# Designing a minibinder against the bacterial endoribonuclease YbeY

The target, YbeY: MSSFTFTVHKPASIRYPQKLLNRLQEMLKQHDIARRKNVHASLVWVGEKRMARLQAAYRGKSAATNVLTFPYERVGDSYQTDIVLCRNVIAKDAKKRKVTLEQETTHLILHGLLHVLGFEHHTARGRMKMETLEQMLLEDIFGRSFKDLHGISDGA

The starting design, an 88-residue minibinder: MKEILRKILDLISKQNPSIVLLYMLLDELEEGKKKGGEKSGEAIKEFREIVAGQFAYPAGGDDTPKPRDRKKTRRELKEALRKLLAEE

Predicted starting complex, target first:
């Protein structure tokens, strides 16, 4: 049996509906993405200043980015990660892709979850597998009004 | 200050405490001290060093992070928390 669980940490001014997380959990379970693994993700929204500090501390870069993922050492079938999100950068990306802020945010969360599960996007084959899976799950969550996504820029 | 310490205590008591959230709570604790004209204590600095040590930078250009041993990290965090509570 597999599960995806979330802990959400955000200021009150940030809106992200719990029902989207519930649908993401349901779709990940229906598609057996984790198989026998249990994944816990702490979703942490930060402002641009804190994102830049985290990126400098972790990646040696000074600019804010849309998302940072901090995986922890696996214990058996238990996986844990922090997924740090910056609303203002995500909103700019969402505008460029002509999707909603909620759609882009959900895509980045999904992308981080796939990374913690060992999916990769450094090869053309790996990238295509991830992008195909991401598109399929997001279409199930949001319907076919969701635009195609090509490559997530996750702090590069 | 008591509210931030309570948040740290609550977070540490969880099975898998978020290192990123601990990093941010320590930022808030130190910022509150600066506004009050105080300098950070030794326990806060030691706690921050343990939290910062959870960040792994890949050698050789691969951006895959190297996670730390969870048992060792929990032990180190609990030990650092005892020092923080003794100073505060």
């Amino acid at each position: 049996m597999s599960s995806f669980t979330f802990t959400v940490h955000k200021p009150a001014s940030i809106r992200y509906p719990q029902k989207l997380l519930n649908r993401l959990q349901e779709m990940l379970k229906q598609h057996d993405i984790a198989r026998r693994k249990n994944v816990h993700a702490s979703l942490v929204w930060v402002g641009e200043k804190r994102m830049a500090r985290l990126q400098a501390a972790y990646r040696g870069k000074s600019a804010a980015t849309n998302v940072l993922t901090f995986p922890y050492e696996r214990v058996g079938d238990s996986y844990q990660t922090d997924i740090v999100l910056c609303r203002n950068v995500i909103a700019k990306d969402a505008k460029k892709r002509k999707v909603t802020l909620e759609q882009e945010t959900t895509h980045l969360i999904l992308h981080g979850l796939l990374h913690v599960l060992g999916f990769e996007h450094h090869t053309a084959r790996g990238r295509m597998k991830m992008e195909t899976l991401e598109q399929m799950l997001l279409e199930d969550i949001f319907g076919r009004s969701f635009k195609d996504l090509h490559g997530i820029s996750d702090g590069a | 200050m008591k509210e931030i310490l309570r948040k740290i205590l609550d977070l540490i008591s969880k099975q898998n405490p978020s290192i990123v959230l601990l990093y941010m709570l320590l930022d808030e604790l130190e910022e509150g001290k600066k506004k009050g004209g105080e300098k950070s204590g030794e326990a806060i600095k030691e706690f921050r060093e343990i939290v910062a040590g959870q960040f792994a930078y890949p050698a050789g250009g691969d951006d895959t992070p190297k996670p730390r041993d969870r048992k060792k990290t929990r032990r180190e965090l609990k030990e650092a928390l005892r020092k923080l509570l003794a100073e505060e």

Every structure and binding outcome here comes from computation rather than experiment.

1. Is I19F + E31Q likely to strengthen binding? Yes, the prediction improves, and the pair becomes the running best. The starting design has no dependable placement on the target. Now F19, in the binder's second helix, lies against the target's Y72 and hydrogen bonds to it through the backbone, while Q31, further along the helix, only grazes the target's R53. An aromatic ring is a natural partner for tyrosine, which makes F19 the more tempting explanation, but neither substitution is tried alone.

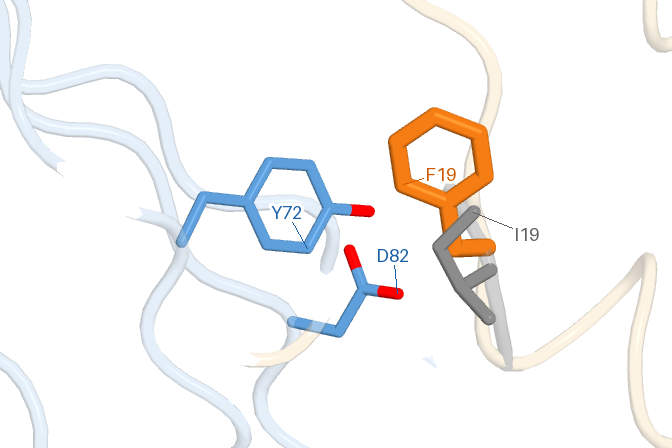
I19F near the target's Y72 and D82, with the old side chain in gray, the new one in orange and target residues in blue. These views use one predicted model apiece and draw its polar contacts as dashes; the text counts only contacts that most of the models share.

2. Does M24D + R70H loosen the binder's predicted hold on the target? Yes, drastically, and the pair is dropped. In the running best, M24 in the second helix rests among the target's V44, V46, R50 and L54, and R70 in the fourth helix touches the target's V75 and hydrogen bonds to its Q80. After the change, the binder cannot be placed reliably. A short, charged aspartate is plausibly a poor fit for such greasy surroundings, though shortening R70 may also contribute.

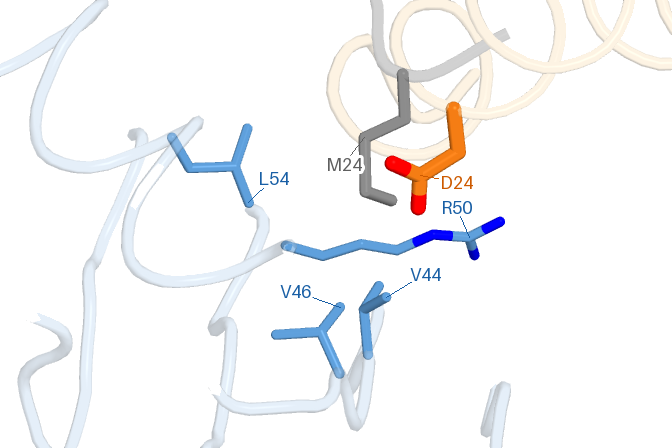
M24D, with the target's V44, V46, R50 and L54.

3. Is K66R good or bad for predicted binding? Neither, so the running best keeps its lysine. K66 sits in a binder loop and just brushes the target's E73, and the arginine makes no lasting contact. The swap preserves the positive charge at a position that seems to contribute little.

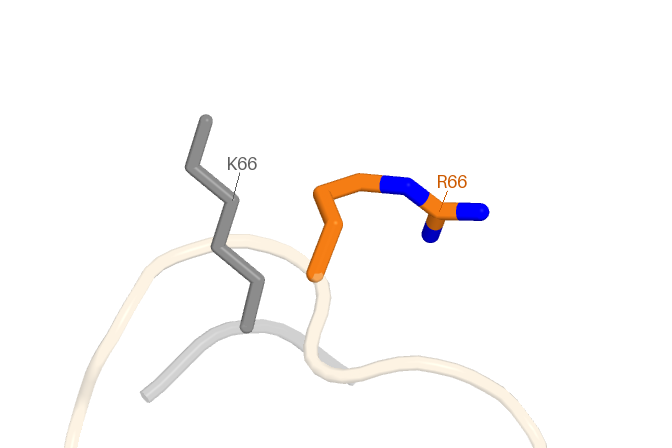
K66R, with the old binder laid onto the new pose and no target residue near enough to draw.

4. After M24V, does predicted binding go down? No, it goes up, and V24 joins the running best. Methionine reaches the target's V44, V46, R50 and L54, whereas valine touches only V44 and R50, and the binder shifts its position. A compact hydrophobic side chain may let the helix seat itself better, even though it reaches less of the target.

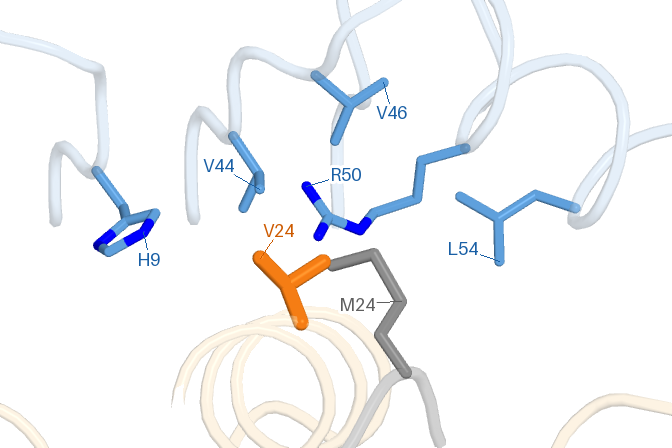
M24V, with the target's H9, V44, V46, R50 and L54.

5. Would E28Y + R70L be worth keeping? No, predicted binding falls sharply. Beforehand, the binder's E28 in the second helix hydrogen bonds to the target's H9, and the binder's R70 makes glancing contact with the target's E73. With both charged residues replaced by more hydrophobic ones, no convincing complex emerges. This step and step 2 both remove R70, which is suggestive, but each includes another substitution that could be responsible.

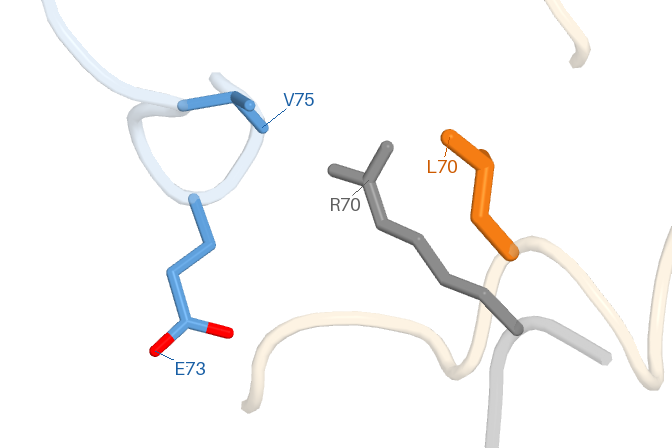
R70L near the target's E73 and V75, with the variant laid onto the earlier design's pose.

6. Is S18K likely to strengthen binding? No, it is predicted to weaken it greatly, and serine stays. The binder's S18, in the loop just before the second helix, hydrogen bonds to D82 on a target strand. Lysine might look like a good match for that aspartate, yet the binder loses any reliable placement. The likely reason is size: a small hydroxyl fits close against the strand, where a long charged chain may have no room.

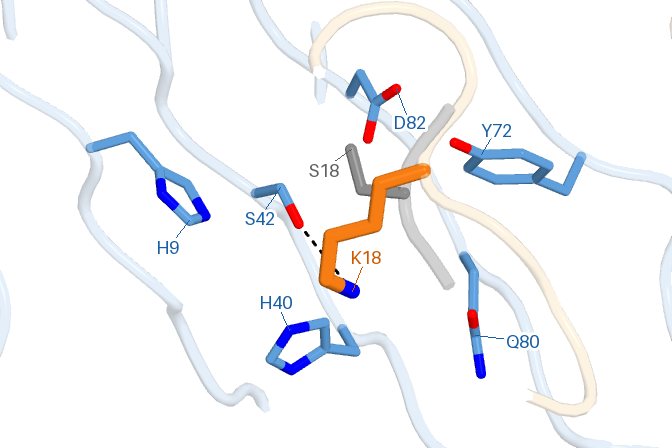
S18K, with target residues including H9, S42, Y72, Q80 and D82.

7. Does V24A reduce the expected hold on the target? Yes, severely, so valine stays. The binder's V24 nestles against the target's V44 and R50, and with alanine there is no trustworthy pose. A lone methyl group is probably too small to fill the space. Read alongside step 4, this suggests that position 24 needs some hydrophobic bulk, with valine supplying it best among the residues tried.

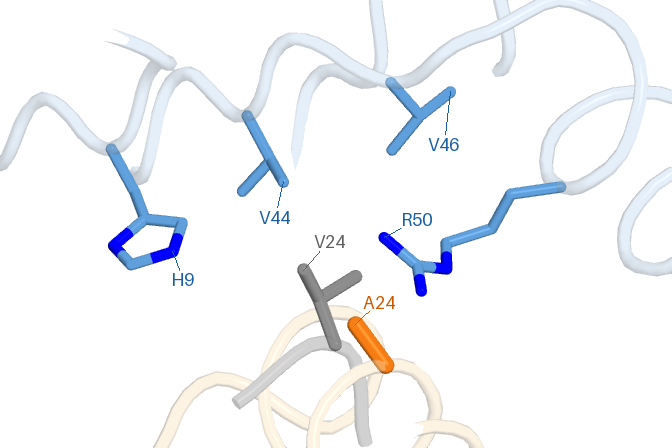
V24A, with the target's H9, V44, V46 and R50.

8. Good or bad for modelled binding: L21V? It makes little difference and is not carried forward. L21, in the binder's second helix, touches the target's H9 and V44. The shorter valine keeps H9 and gives up V44, which the binder's neighboring V20 now reaches. That handover may be why the trimming costs so little.

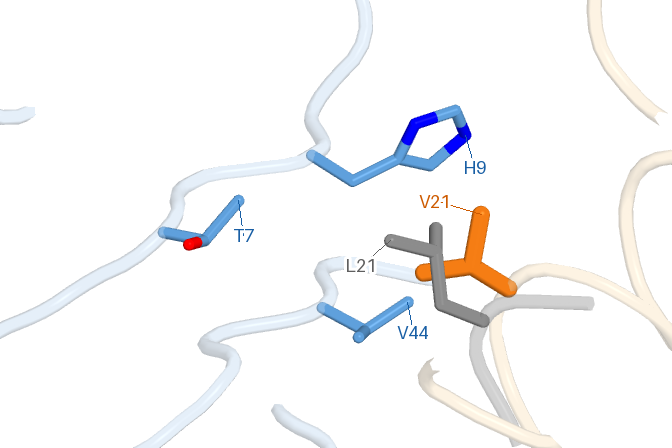
L21V, with the target's T7, H9 and V44.

9. Does predicted binding drop after S18T + L25M? No, it stays about level, and the running best is unchanged. The binder's T18 still touches the target's D82, but without serine's hydrogen bond. In the second helix, L25 skims the target's H9, while M25 has no consistent contact. Elsewhere, the binder's N16 loses a backbone hydrogen bond to the target's Q80, and the binder's D69 approaches the target's similarly charged E73. Since threonine is tolerated in this pair, small size may matter more at position 18 than the hydrogen bond itself.

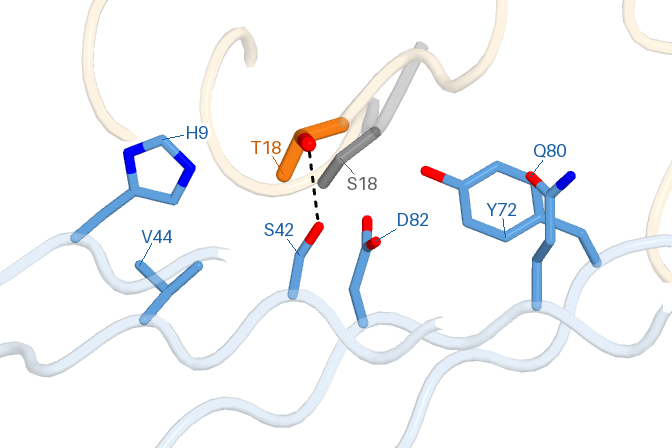
S18T, with target residues including S42, V44, Q80 and D82.

10. If L25I were adopted, would it earn its place? No, predicted binding declines, so leucine stays. The binder loses its faint contact with the target's H9, and its D69 again sits near the target's E73. Both things also happen in step 9 at no apparent cost, so the contacts do not explain the decline. Isoleucine branches close to the backbone and may suit this spot in the helix less well than leucine or methionine.

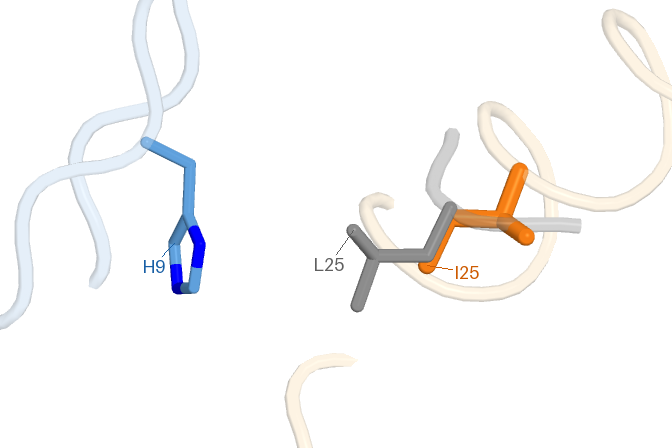
L25I, beside the target's H9.

11. Is L21Q + Y23W likely to strengthen binding? Yes, and both enter the running best. In the binder's second helix, Y23 touches only the target's L54. The larger W23 spreads across R50, R53, L54 and Y58 on the target's helical surface and hydrogen bonds to Y58. Tryptophan's broad ring is well suited to lying against leucine and the long stems of arginines. The binder shifts, Q21 keeps the target's H9 but not its V44, and the binder's V20 takes up V44, much as in step 8. The contacts point toward W23, though its effect is not isolated.

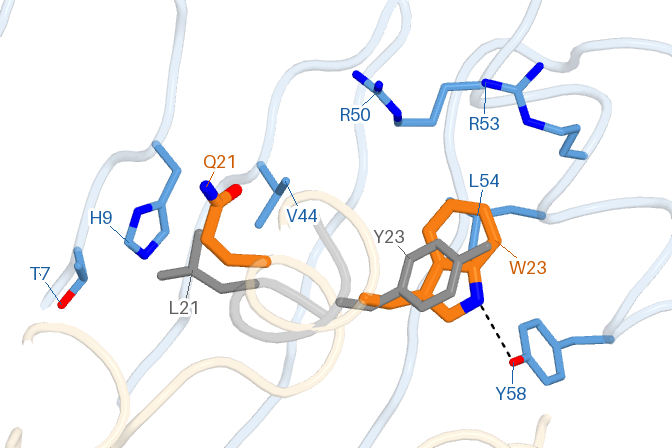
Y23W and L21Q, with target residues including H9, V44, R50, R53, L54 and Y58.

12. Does D27E + A52R weaken the predicted hold? No, the hold is essentially unaffected, and neither is kept. Aspartate and glutamate at binder position 27 both form salt bridges with the target's R50 and R53. In the third helix, R52 touches the target's Y58 just as A52 does. The binder gains a salt bridge from E28 to the target's R50, plus contacts from N16 to the target's H40 and from R68 to its E73, but W23 loses the target's R53. These changes may roughly cancel.

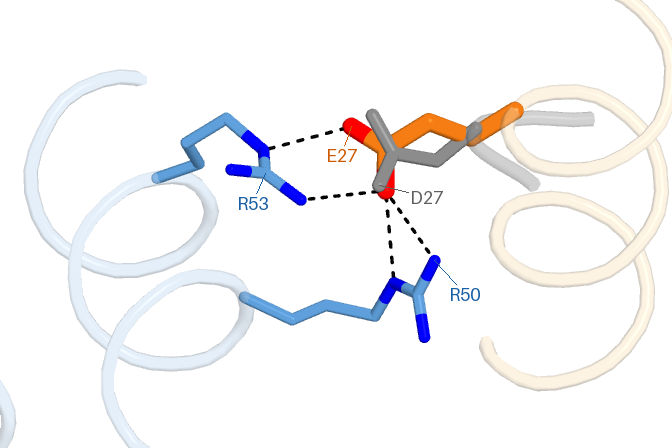
D27E, with the target's R50 and R53.

13. Is R68E good or bad for expected binding? Bad, and it is set aside. R68, in a binder loop, lightly touches the target's E73, while glutamate makes no stable contact. The binder's N16 reaches the target's H40 and its P17 gains a backbone hydrogen bond to the target's Q80, but these do not compensate. A plausible reading is that a positive charge is useful near the acidic E73 and a negative one is unwelcome.

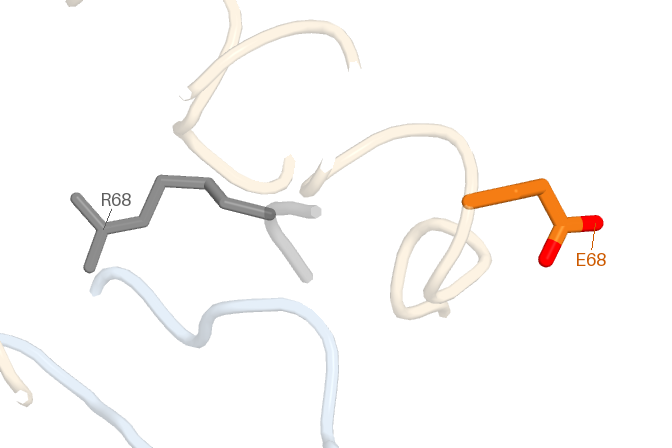
R68E, with the old binder laid onto the new pose and no target residue close enough to show.

14. After R68Y, does modelled binding go down? Yes, so arginine stays. In place of a light touch on the target's E73, the binder's Y68 makes backbone hydrogen bonds with the target's P71 and E73 and leans on its Y72. The binder's F19 and Y57 also reach the target's F70 and Y58 respectively, and its Q21 hydrogen bonds to the target's H9. These additions would not lead one to expect a decline. Both replacements for R68 remove its positive charge, which may be the common cause.

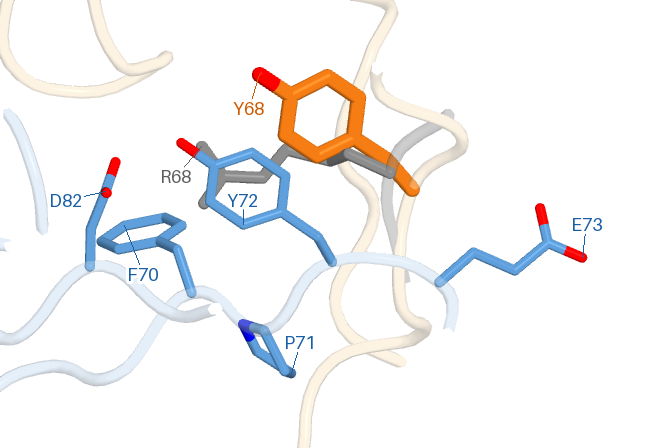
R68Y, with the target's F70, P71, Y72, E73 and D82.

15. Would E3R be worth adopting? Yes, predicted binding improves, and it becomes part of the running best. Position 3 lies in the binder's first helix, and neither residue makes sustained contact with the target. Elsewhere, the binder's F55 gains the target's L54, while its V20 loses the target's V44. The charge reversal may act indirectly, through the binder's fold or overall charge, but the contacts offer no direct explanation.

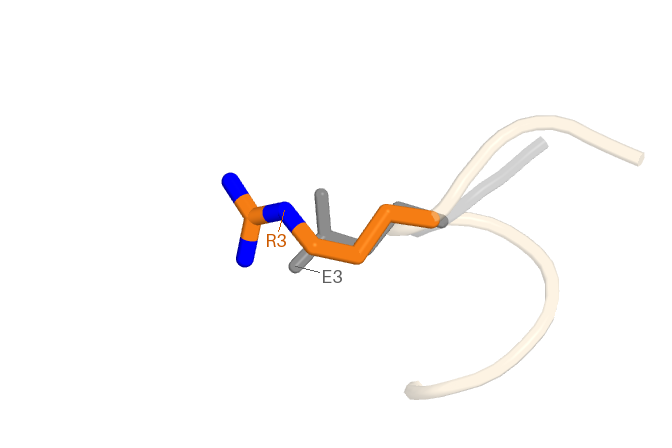
E3R, with no target residue near enough to draw.

16. Is F55L likely to strengthen binding? No, it is probably neutral, and phenylalanine is retained. F55, in the binder's third helix, sits against the target's L54 and F70. Leucine keeps F70 and trades L54 for the target's Y58 and Y72. The binder's N16 and P17 gain contacts around the target's H40 and Q80, while its F19 and R68 lose backbone hydrogen bonds to the target's Y72 and E73. This hydrophobic patch seems to accept either an aromatic or a sizable aliphatic side chain.

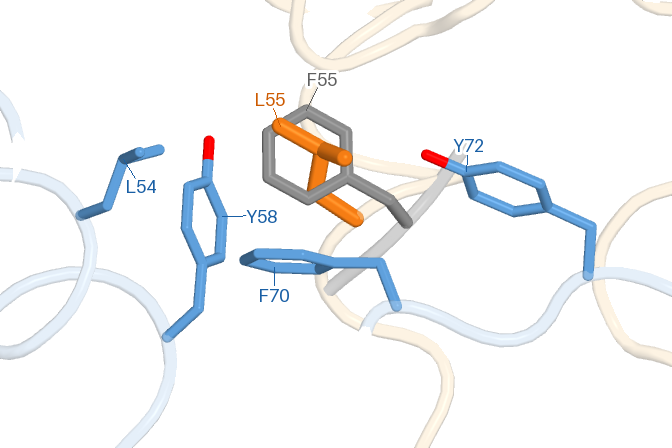
F55L, with the target's L54, Y58, F70 and Y72.

17. Does V51A + F55L reduce the binder's predicted hold? Yes, by a wide margin, and the pair is discarded. The binder's L55 touches the target's Y58 and F70 instead of L54 and F70, and new hydrogen bonds link the binder's F19 backbone to the target's D82 and its R70 to the target's Q80. Because F55L alone is neutral, the loss points to V51A, at least in this combination. Neither valine nor alanine at 51 holds a contact with the target, so valine may instead brace the third helix within the binder.

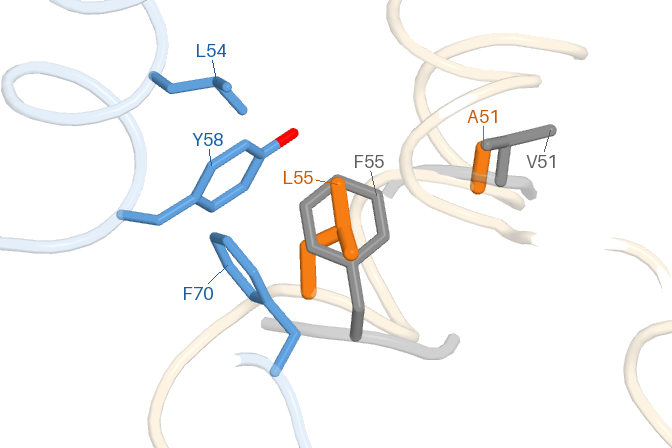
F55L and V51A, with the target's L54, Y58 and F70.

18. Good or bad for predicted binding: T64P? Bad, so threonine stays. Position 64 is in a binder loop and has no persistent target contact before or after. The binder's F19 backbone gains a hydrogen bond to the target's D82 and its R70 engages the target's Q80, but its F55 loses the target's L54. Step 16 tolerates losing L54, so that alone is a weak explanation. Proline restricts the backbone and, placed directly before the binder's P65, may force an awkward loop shape.

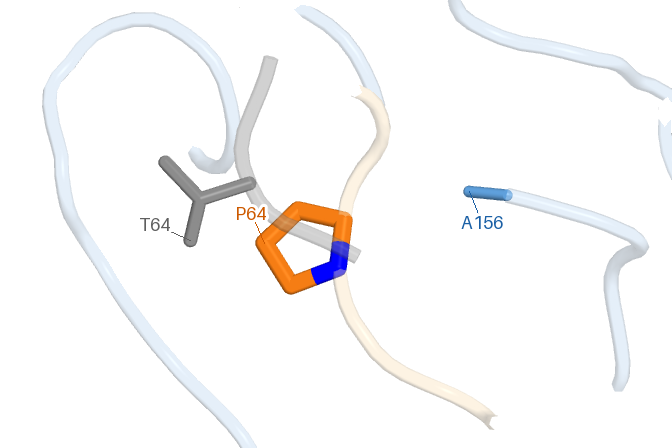
T64P near the target's A156, with the old binder laid onto the new pose.

The best design overall is the one from step 15, carrying E3R + I19F + L21Q + Y23W + M24V + E31Q. Its predicted binding is far better than the start's, and its interface is modelled with confidence.

Its sequence: MKRILRKILDLISKQNPSFVQLWVLLDELEQGKKKGGEKSGEAIKEFREIVAGQFAYPAGGDDTPKPRDRKKTRRELKEALRKLLAEE

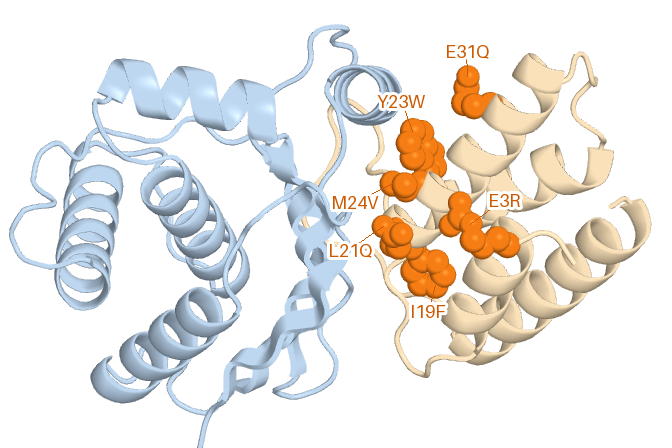
The final complex, with the target in pale blue, the binder in pale orange and side chains that differ from the start as orange spheres.

What does YbeY want from a binder? The predictions favor an interface built around the binder's second helix. Just before it, position 18 should be small, with serine hydrogen bonding to the target's D82. An aromatic F19 meets the target's Y72, a hydrophobic V20 lies against its F70, D82 and V84, and position 21, which accepts several side chains, touches its H9. Against the target's helical surface, the favored set is a broad W23 over R50, R53 and L54, a compact hydrophobic V24 beside R50, and an acid at 27 to pair with R50 and R53.

Beyond that helix, the predictions favor phenylalanine or leucine at 55 against the target's F70, with the binder's A56 beside the target's Y58. The binder's P65 rests on the target's loop from P71 to E73, where the binder's R68 adds a backbone hydrogen bond and a positive charge. Away from the interface, they favor arginine at 3 and valine at 51.

The substitutions to avoid, as modelled, are lysine at 18, alanine at 24, isoleucine at 25, proline at 64, and glutamate or tyrosine at 68. Alanine at 51, aspartate at 24, tyrosine at 28 and replacements for R70 also call for caution, though each appears only as part of a pair.